# Reading an antibody interface on a DUF3168 protein

The surface this antibody Fv covers is a largely helical stretch of a DUF3168 domain-containing protein from Sphingomonadaceae, with an adjoining loop and nearby strands. It mixes small nonpolar side chains with charged ones. All structures and outcomes here are computed, and none has been checked by experiment.

Target sequence: MARARHREIRRAALAELKADAPLLAIIPADSIFPQTVPANPAWPLVKTGVLSAVTPVRGACINGAESIFAVHGFTSGVRQGSQLIETAEDHASRIGDAIAVALDGKRLPLEGGGTVRIRWTGAQLLQDAQEAGGYHTVQNFRVRHLS

Starting binder: VH: QVQLQQSDAELVKPGASVKISCKASGYTSTDFAIHWVKQKPEQGLEWIGYILPGYGKIKYNEKFKGKATLTADKSSSTAYMQLNSLTSEDSAVYFCKMPPRDYWGQGTTLTVSS VL: DIVMTQSQKFMSTSLGNRVSVTCKASQNVGFFVAWFQQKPGQSPKTLIYSASLRISGVPDRFTGSGSGTDFTLTINNVQSEDLAEYFCQQLRHQPPTFGGGTKLEIK

The two are predicted to dock like this:
Amino acid sequence: MARARHREIRRAALAELKADAPLLAIIPADSIFPQTVPANPAWPLVKTGVLSAVTPVRGACINGAESIFAVHGFTSGVRQGSQLIETAEDHASRIGDAIAVALDGKRLPLEGGGTVRIRWTGAQLLQDAQEAGGYHTVQNFRVRHLS
Amino acid sequence: QVQLQQSDAELVKPGASVKISCKASGYTSTDFAIHWVKQKPEQGLEWIGYILPGYGKIKYNEKFKGKATLTADKSSSTAYMQLNSLTSEDSAVYFCKMPPRDYWGQGTTLTVSS
Amino acid sequence: DIVMTQSQKFMSTSLGNRVSVTCKASQNVGFFVAWFQQKPGQSPKTLIYSASLRISGVPDRFTGSGSGTDFTLTINNVQSEDLAEYFCQQLRHQPPTFGGGTKLEIK
Repeated sequence: MARARHREIRRAALAELKADAPLLAIIPADSIFPQTVPANPAWPLVKTGVLSAVTPVRGACINGAESIFAVHGFTSGVRQGSQLIETAEDHASRIGDAIAVALDGKRLPLEGGGTVRIRWTGAQLLQDAQEAGGYHTVQNFRVRHLS
Repeated sequence: QVQLQQSDAELVKPGASVKISCKASGYTSTDFAIHWVKQKPEQGLEWIGYILPGYGKIKYNEKFKGKATLTADKSSSTAYMQLNSLTSEDSAVYFCKMPPRDYWGQGTTLTVSS
Repeated sequence: DIVMTQSQKFMSTSLGNRVSVTCKASQNVGFFVAWFQQKPGQSPKTLIYSASLRISGVPDRFTGSGSGTDFTLTINNVQSEDLAEYFCQQLRHQPPTFGGGTKLEIK
């Protein structure tokens, strides 16, 4: 029977992000969250997004699924005192690149057995509607498990 | 506020094993990777591996597979590195660290002498 | 493994001068380079991450630059407390590897 296995996939991706040295050079590990973040979180931060668009993968001896998965980054830029060292747009671009590198092409073990394959599919860089001067990167992935 | 406290210096004989501890304080989560680094004066710094206890994830530098074994005790917020089959080449200072945001342990000096 | 080469093992300078510590990667590592300072008898301390971004609390006289394979840590207005060894590290490829270090002396 095909199952989405979204909890296992989200946890596998989150563990990979929290262990990724290039990403952790930019974002503290305690600022990498699942879809729900604590109230009033400090920026910059990364969070996992929605796993959606489940498509069963079927064939002889295959009972898997394919989903769309997003990872989000938020920043107001890099400051030292009152001085802006890097703009929000540029810093969000670094965060986005690091997220993509962290997950693209990875084959990750799932808690319930088997693996998930992750492929980067695209990105958006958006000015944040809620925080003045903030930027938001969205990194999109296709995730596939065959059992 | 976060502090990484390592166990004391060790003097051991070749062929023995040693277990170095790294206790985190000022920190209540096991979501963070604890990295281990070897430093020798002539050979500089080498990354050994990490453990991410909350997810059961461990990664080793291939050079140190078989030499080092990483474990953790979540209840005491302590990570461990065991070094096996010690030789003089294992004499070094060993650091634990949390990822790149500047939390390094004080280092543990290991001396392997015949 | 990616080799990070710091071609100058020792550098000597005077107070107030500018020095540049260089680091070359054996292949493209993008921006994924950190710089560390290790004072005698101490643990390493991160100065710069992502090639050019200072850790909070690091003086602005420390600047990092470069991308791809060539990276530079520049120390302006060198102070006596800058007596240390400086290491680069690439974080793009496993295993993350360090440069051999550059010892800075203040004469």

Binder residues are marked HC (heavy chain) or LC (light chain) and numbered sequentially along each chain; unmarked residues belong to the target. Each variant is made from, and compared with, the incumbent, the best design so far.

## Variant 1

Is HC A33P with LC Q94N harmful or helpful?

Prediction: Helpful, apparently. In CDR-H1, HC Ala33 only grazes Lys18, whereas HC Pro33 rests against Ala19 and Leu24, nonpolar partners that suit its ring. LC position 94 has no steady contact before or after. The proline is thus the likelier contributor, though it is not tested alone. Both mutations carry forward.

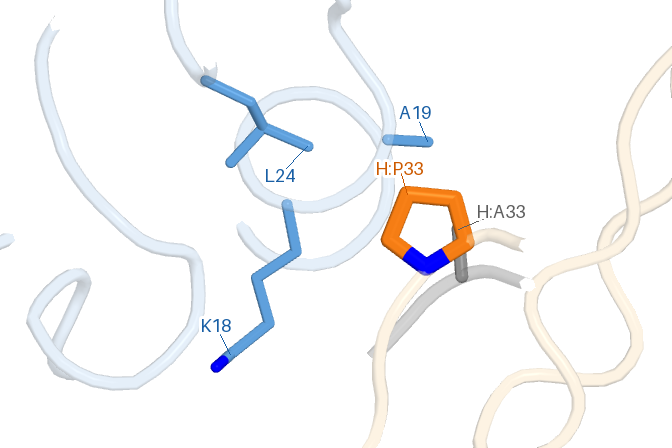
HC A33P near Lys18, Ala19 and Leu24, with the old side chain gray, the new one orange and target residues blue. Dashes in these pictures mark polar contacts in a single prediction; the description keeps to bonds found in a majority of the models.

## Variant 2

A quick check on HC F32V, HC Y50F and LC S50R: gain, loss or wash?

Prediction: Gain. HC Val32 keeps the contacts with Ala29 and Asp30, and HC Phe50 still meets Ala19. In CDR-L2, LC Ser50 touches Arg94 and hydrogen-bonds to it through the backbone. The longer LC Arg50 trades that bond for packing on Ala25 and Ile26 and a salt bridge to Glu86, which may outweigh lying beside the like-charged Arg94.

Elsewhere, HC Asp31 and HC Gly54 gain backbone hydrogen bonds to Lys18 and Arg11, respectively, while HC Pro33 slips off Ala19 and Leu24. All three mutations join the incumbent.

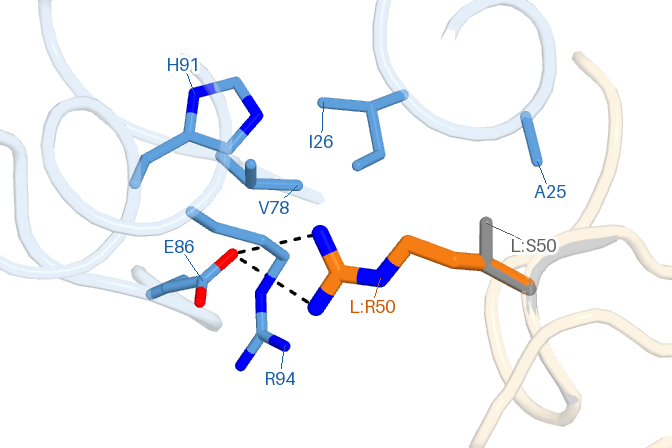
LC S50R near Ala25, Ile26, Glu86 and Arg94, with the old binder laid onto the new pose.

## Variant 3

What binding outcome is expected from HC L52F with LC L91A, relative to the incumbent?

Prediction: Likely much impaired. HC Leu52 in CDR-H2 lies on Ala15, and LC Leu91 in CDR-L3 on Ala21. Enlarging one and shrinking the other may spoil a close fit, but no reliable pose emerges to show this. The incumbent stays.

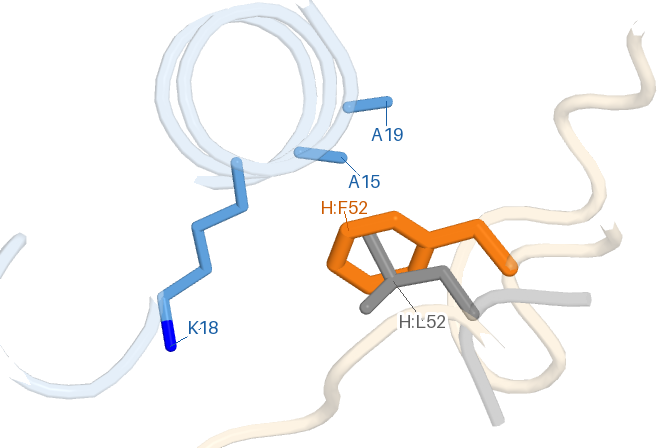
HC L52F with Ala15, Lys18 and Ala19.

## Variant 4

Are HC G54A and LC R50K likely to make the binder stickier?

Prediction: No, likely far less sticky. HC Gly54 bonds to Arg11 through its backbone, and alanine may disfavor the loop shape needed. Lysine keeps the charge of LC Arg50 but lacks the broad guanidinium group that pairs with Glu86. The variant has no trustworthy pose, so both explanations are guesses. Neither mutation is kept.

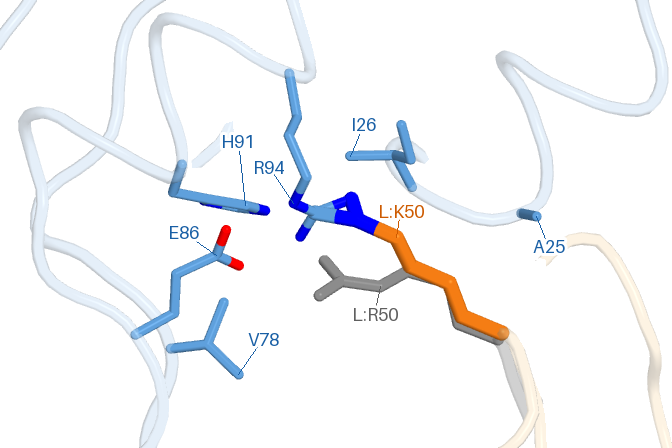
LC R50K with Ala25, Ile26, Glu86 and Arg94.

## Variant 5

Do HC P99R and LC Y49P help or harm?

Prediction: They appear to do great harm. HC Pro99 in CDR-H3 sits on Leu24, a poor partner for a long, charged side chain. LC Tyr49 only brushes Ala25, but proline could distort the framework there. No dependable complex is modelled, and the incumbent stands.

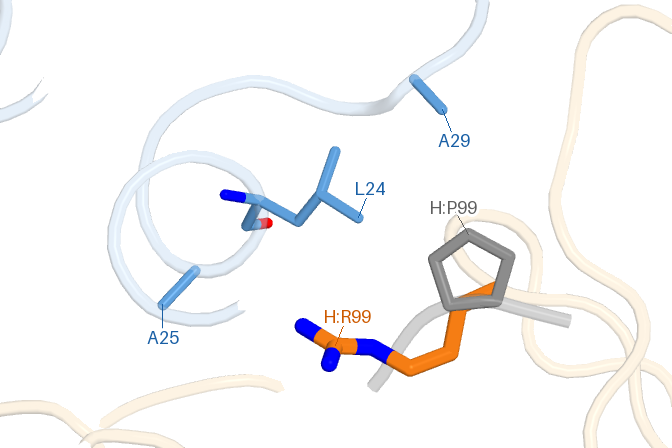
HC P99R with Leu24, Ala25 and Ala29.

## Variant 6

HC V32K, HC L52F and LC F32Y: gain, loss or wash?

Prediction: Loss. HC Lys32 replaces packing on Ala29 and Asp30 with a salt bridge to Asp30. HC Phe52 spreads from Ala15 onto Lys18 and Ala19, and LC Tyr32 in CDR-L1 adds Ile26 to its contacts with Pro22 and Ala25. Meanwhile, HC Lys57 leaves Ala19 and LC Arg50 stops packing on Arg94.

The contacts do not clearly explain the loss, although an exposed salt bridge may be poor compensation for nonpolar packing. The variant is dropped.

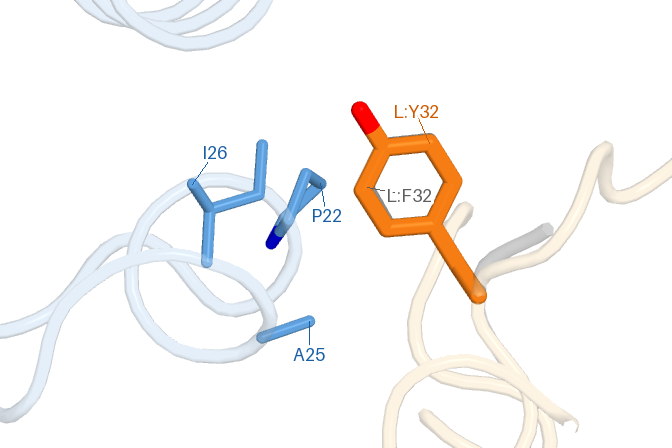
LC F32Y with Pro22, Ala25 and Ile26.

## Variant 7

How should HC P33E, HC K57S and HC R101N bind compared with the incumbent?

Prediction: Likely far worse. The binder adopts a different pose. HC position 33 leaves Lys18 and, as glutamate, hydrogen-bonds to Gln124 and Asn140. HC Ser57 gives up the lysine's Glu86-independent hold on the helix, namely packing on Ala15, Glu16 and Ala19 and a salt bridge to Glu16. HC Asn101 loses the arginine's contact with Pro28. Shedding these contacts together may destabilize the original pose. Nothing carries forward.

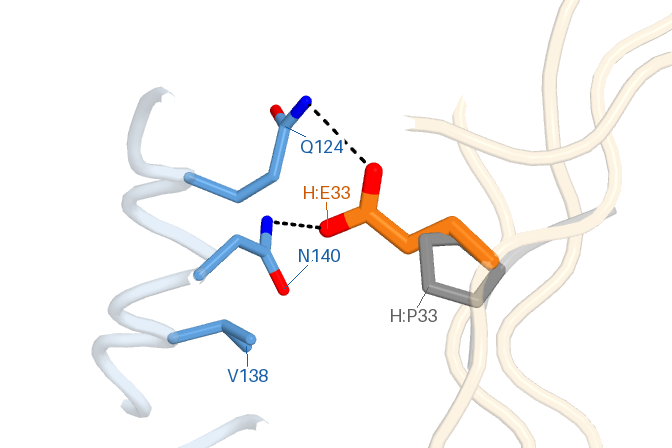
HC P33E near Gln124, Val138 and Asn140, with the old binder laid onto the new pose.

## Variant 8

Will HC R101I and LC F32E make the binder stickier?

Prediction: No, likely less sticky. HC Ile101 loses Pro28 and finds no steady replacement. LC Glu32 abandons Pro22 and Ala25 for a salt bridge with Arg94, while LC Arg50 loses its bridge to Glu86. One ion pair effectively replaces another at the cost of aromatic packing, which plausibly explains the decline. The incumbent remains.

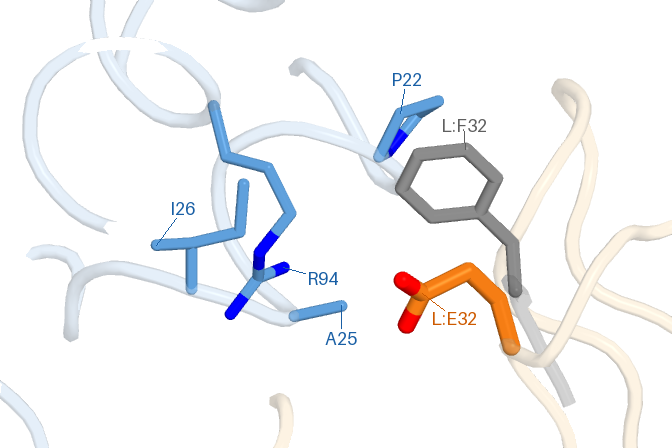
LC F32E with Pro22, Ala25, Ile26 and Arg94.

## Variant 9

Is HC L52Q with HC P99I harmful or helpful?

Prediction: Harmful, apparently. HC Gln52 stays on Ala15 and adds a hydrogen bond to its backbone, but HC Lys57 loses Ala15 and Ala19. HC Ile99 only skims Leu24, where proline sits snugly. The added bond seems not to repay the looser packing, and both mutations are discarded.

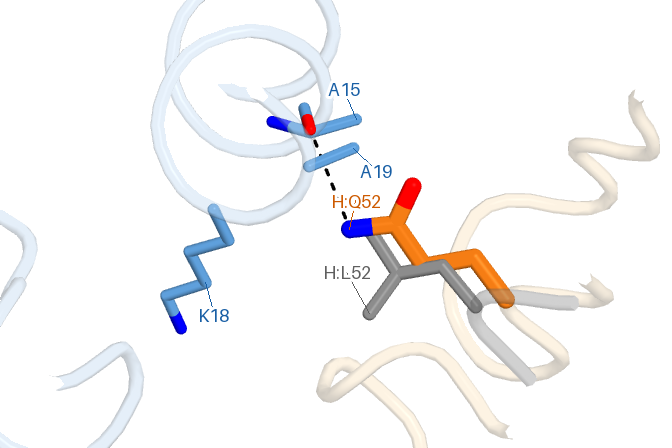
HC L52Q with Ala15, Lys18 and Ala19.

## Variant 10

A quick check on HC Y55V, HC K57R and LC L53F: gain, loss or wash?

Prediction: A large loss. HC Tyr55 lies across Arg11, Leu14, Ala15 and Lys18, a span valine is probably too small to cover. The other mutations add bulk where HC Lys57 pairs with Glu16 and LC Leu53 meets Val78. Without a credible pose, their effects cannot be separated. None is retained.

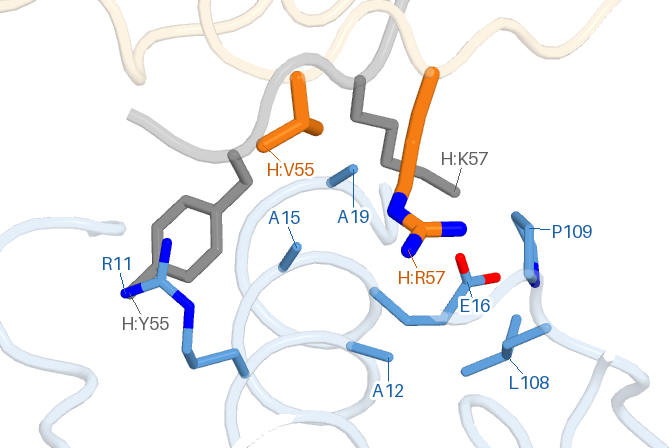
HC K57R and HC Y55V with Arg11, Ala15, Glu16 and Ala19.

## Variant 11

What is the expected binding outcome of HC R101G with LC F32Y?

Prediction: Likely much impaired relative to the incumbent. LC Tyr32 again adds Ile26, and LC Arg50 no longer packs on Arg94. HC Gly101 loses Pro28 and may loosen CDR-H3, but these modest contact changes hardly account for so large a drop. The incumbent holds.

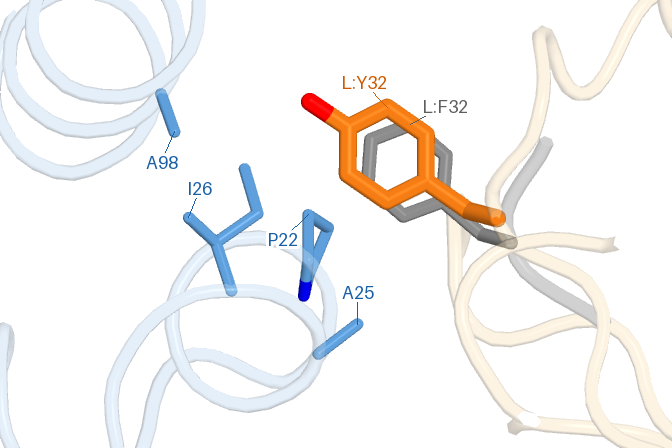
LC F32Y with Pro22, Ala25, Ile26 and Ala98.

## Variant 12

Are HC V32N, HC R101A and LC R92F likely to make the binder stickier?

Prediction: No, likely far less sticky. HC Asn32 swaps packing on Ala29 and Asp30 for hydrogen bonding to Asp30. HC Ala101 loses Pro28, and LC position 92 stays marginal, just reaching Pro22. Every variant replacing HC Arg101 has fared worse, suggesting that it matters, though it is never changed alone. This set is also dropped.

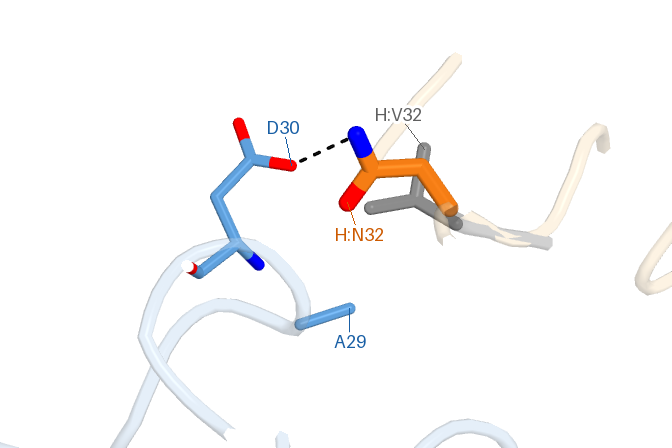
HC V32N with Ala29 and Asp30.

## Variant 13

Do LC F32Y, LC L91I and LC P96L help or harm?

Prediction: They appear to help. LC Tyr32 covers Pro22, Ala25 and Ile26. In CDR-L3, LC Ile91 exchanges firm contact with Ala21 for light touches on Ala21, Pro22 and Ala25, and LC Leu96 just reaches Ala21, where proline had no steady contact. HC Asp31 loses its backbone bond to Lys18.

Together the mutations may fit this nonpolar patch better. The tyrosine also appears in variants 6 and 11, so its extra contact does not guarantee a gain. All three carry forward.

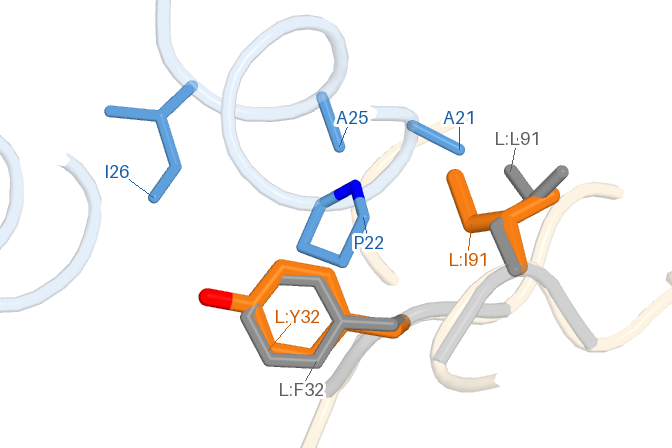
LC F32Y and LC L91I with Ala21, Pro22, Ala25 and Ile26.

## Variant 14

HC Y27N, HC Y55D and LC Y32L: gain, loss or wash?

Prediction: A large loss. These mutations remove the rings that rest on Asp30 (HC Tyr27), on the helix from Arg11 to Lys18 (HC Tyr55), and on Pro22, Ala25 and Ile26 (LC Tyr32). Smaller side chains probably cannot replace that coverage, though no reliable pose confirms it. The incumbent stays.

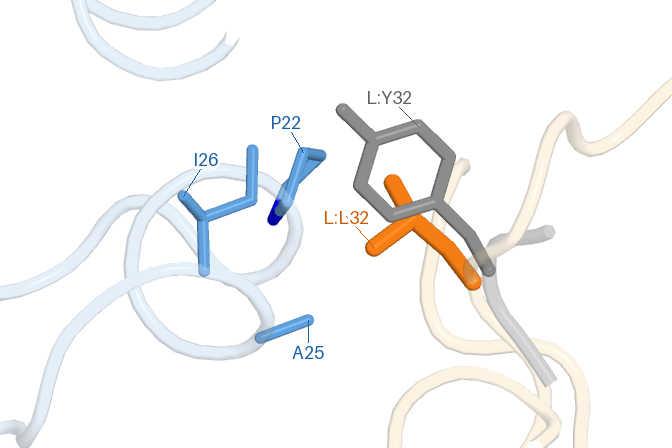
LC Y32L near Pro22, Ala25 and Ile26, with the variant laid onto the earlier design's pose.

## The resulting design

Variant 13 is the best overall, with a confidently modelled interface predicted to be far better than the starting one. It carries HC F32V, A33P and Y50F, and LC F32Y, S50R, L91I, Q94N and P96L.

Final binder: VH: QVQLQQSDAELVKPGASVKISCKASGYTSTDVPIHWVKQKPEQGLEWIGFILPGYGKIKYNEKFKGKATLTADKSSSTAYMQLNSLTSEDSAVYFCKMPPRDYWGQGTTLTVSS VL: DIVMTQSQKFMSTSLGNRVSVTCKASQNVGFYVAWFQQKPGQSPKTLIYRASLRISGVPDRFTGSGSGTDFTLTINNVQSEDLAEYFCQQIRHNPLTFGGGTKLEIK

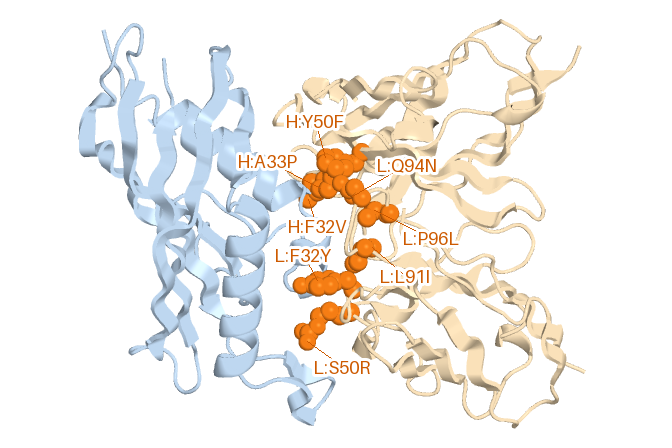
The whole final complex, with the target pale blue, the binder pale orange and side chains that differ from the start as orange spheres.

## What this target wants

The predictions favor close nonpolar packing, although mutations always come in groups and individual preferences remain inferred. Along the helix from Arg11 to Ala19, they favor aromatic HC Tyr55 and HC Phe50, medium-sized HC Leu52, and HC Gly54 with its backbone bond. Compact HC Pro33 and HC Pro99 suit Leu24, and HC Val32 suits Ala29 and Asp30. Pro22, Ala25 and Ile26 call for a ring at LC position 32, with aliphatic LC Ile91 and LC Leu96 near Ala21.

Positive charge is favored where a long side chain both packs and pairs: HC Lys57 with Glu16, and LC Arg50 with Glu86. HC Arg101 seems worth keeping, though it makes no steady contact in the final model. The predictions argue against stripping out aromatic rings or trading snug packing for a new hydrogen bond or salt bridge.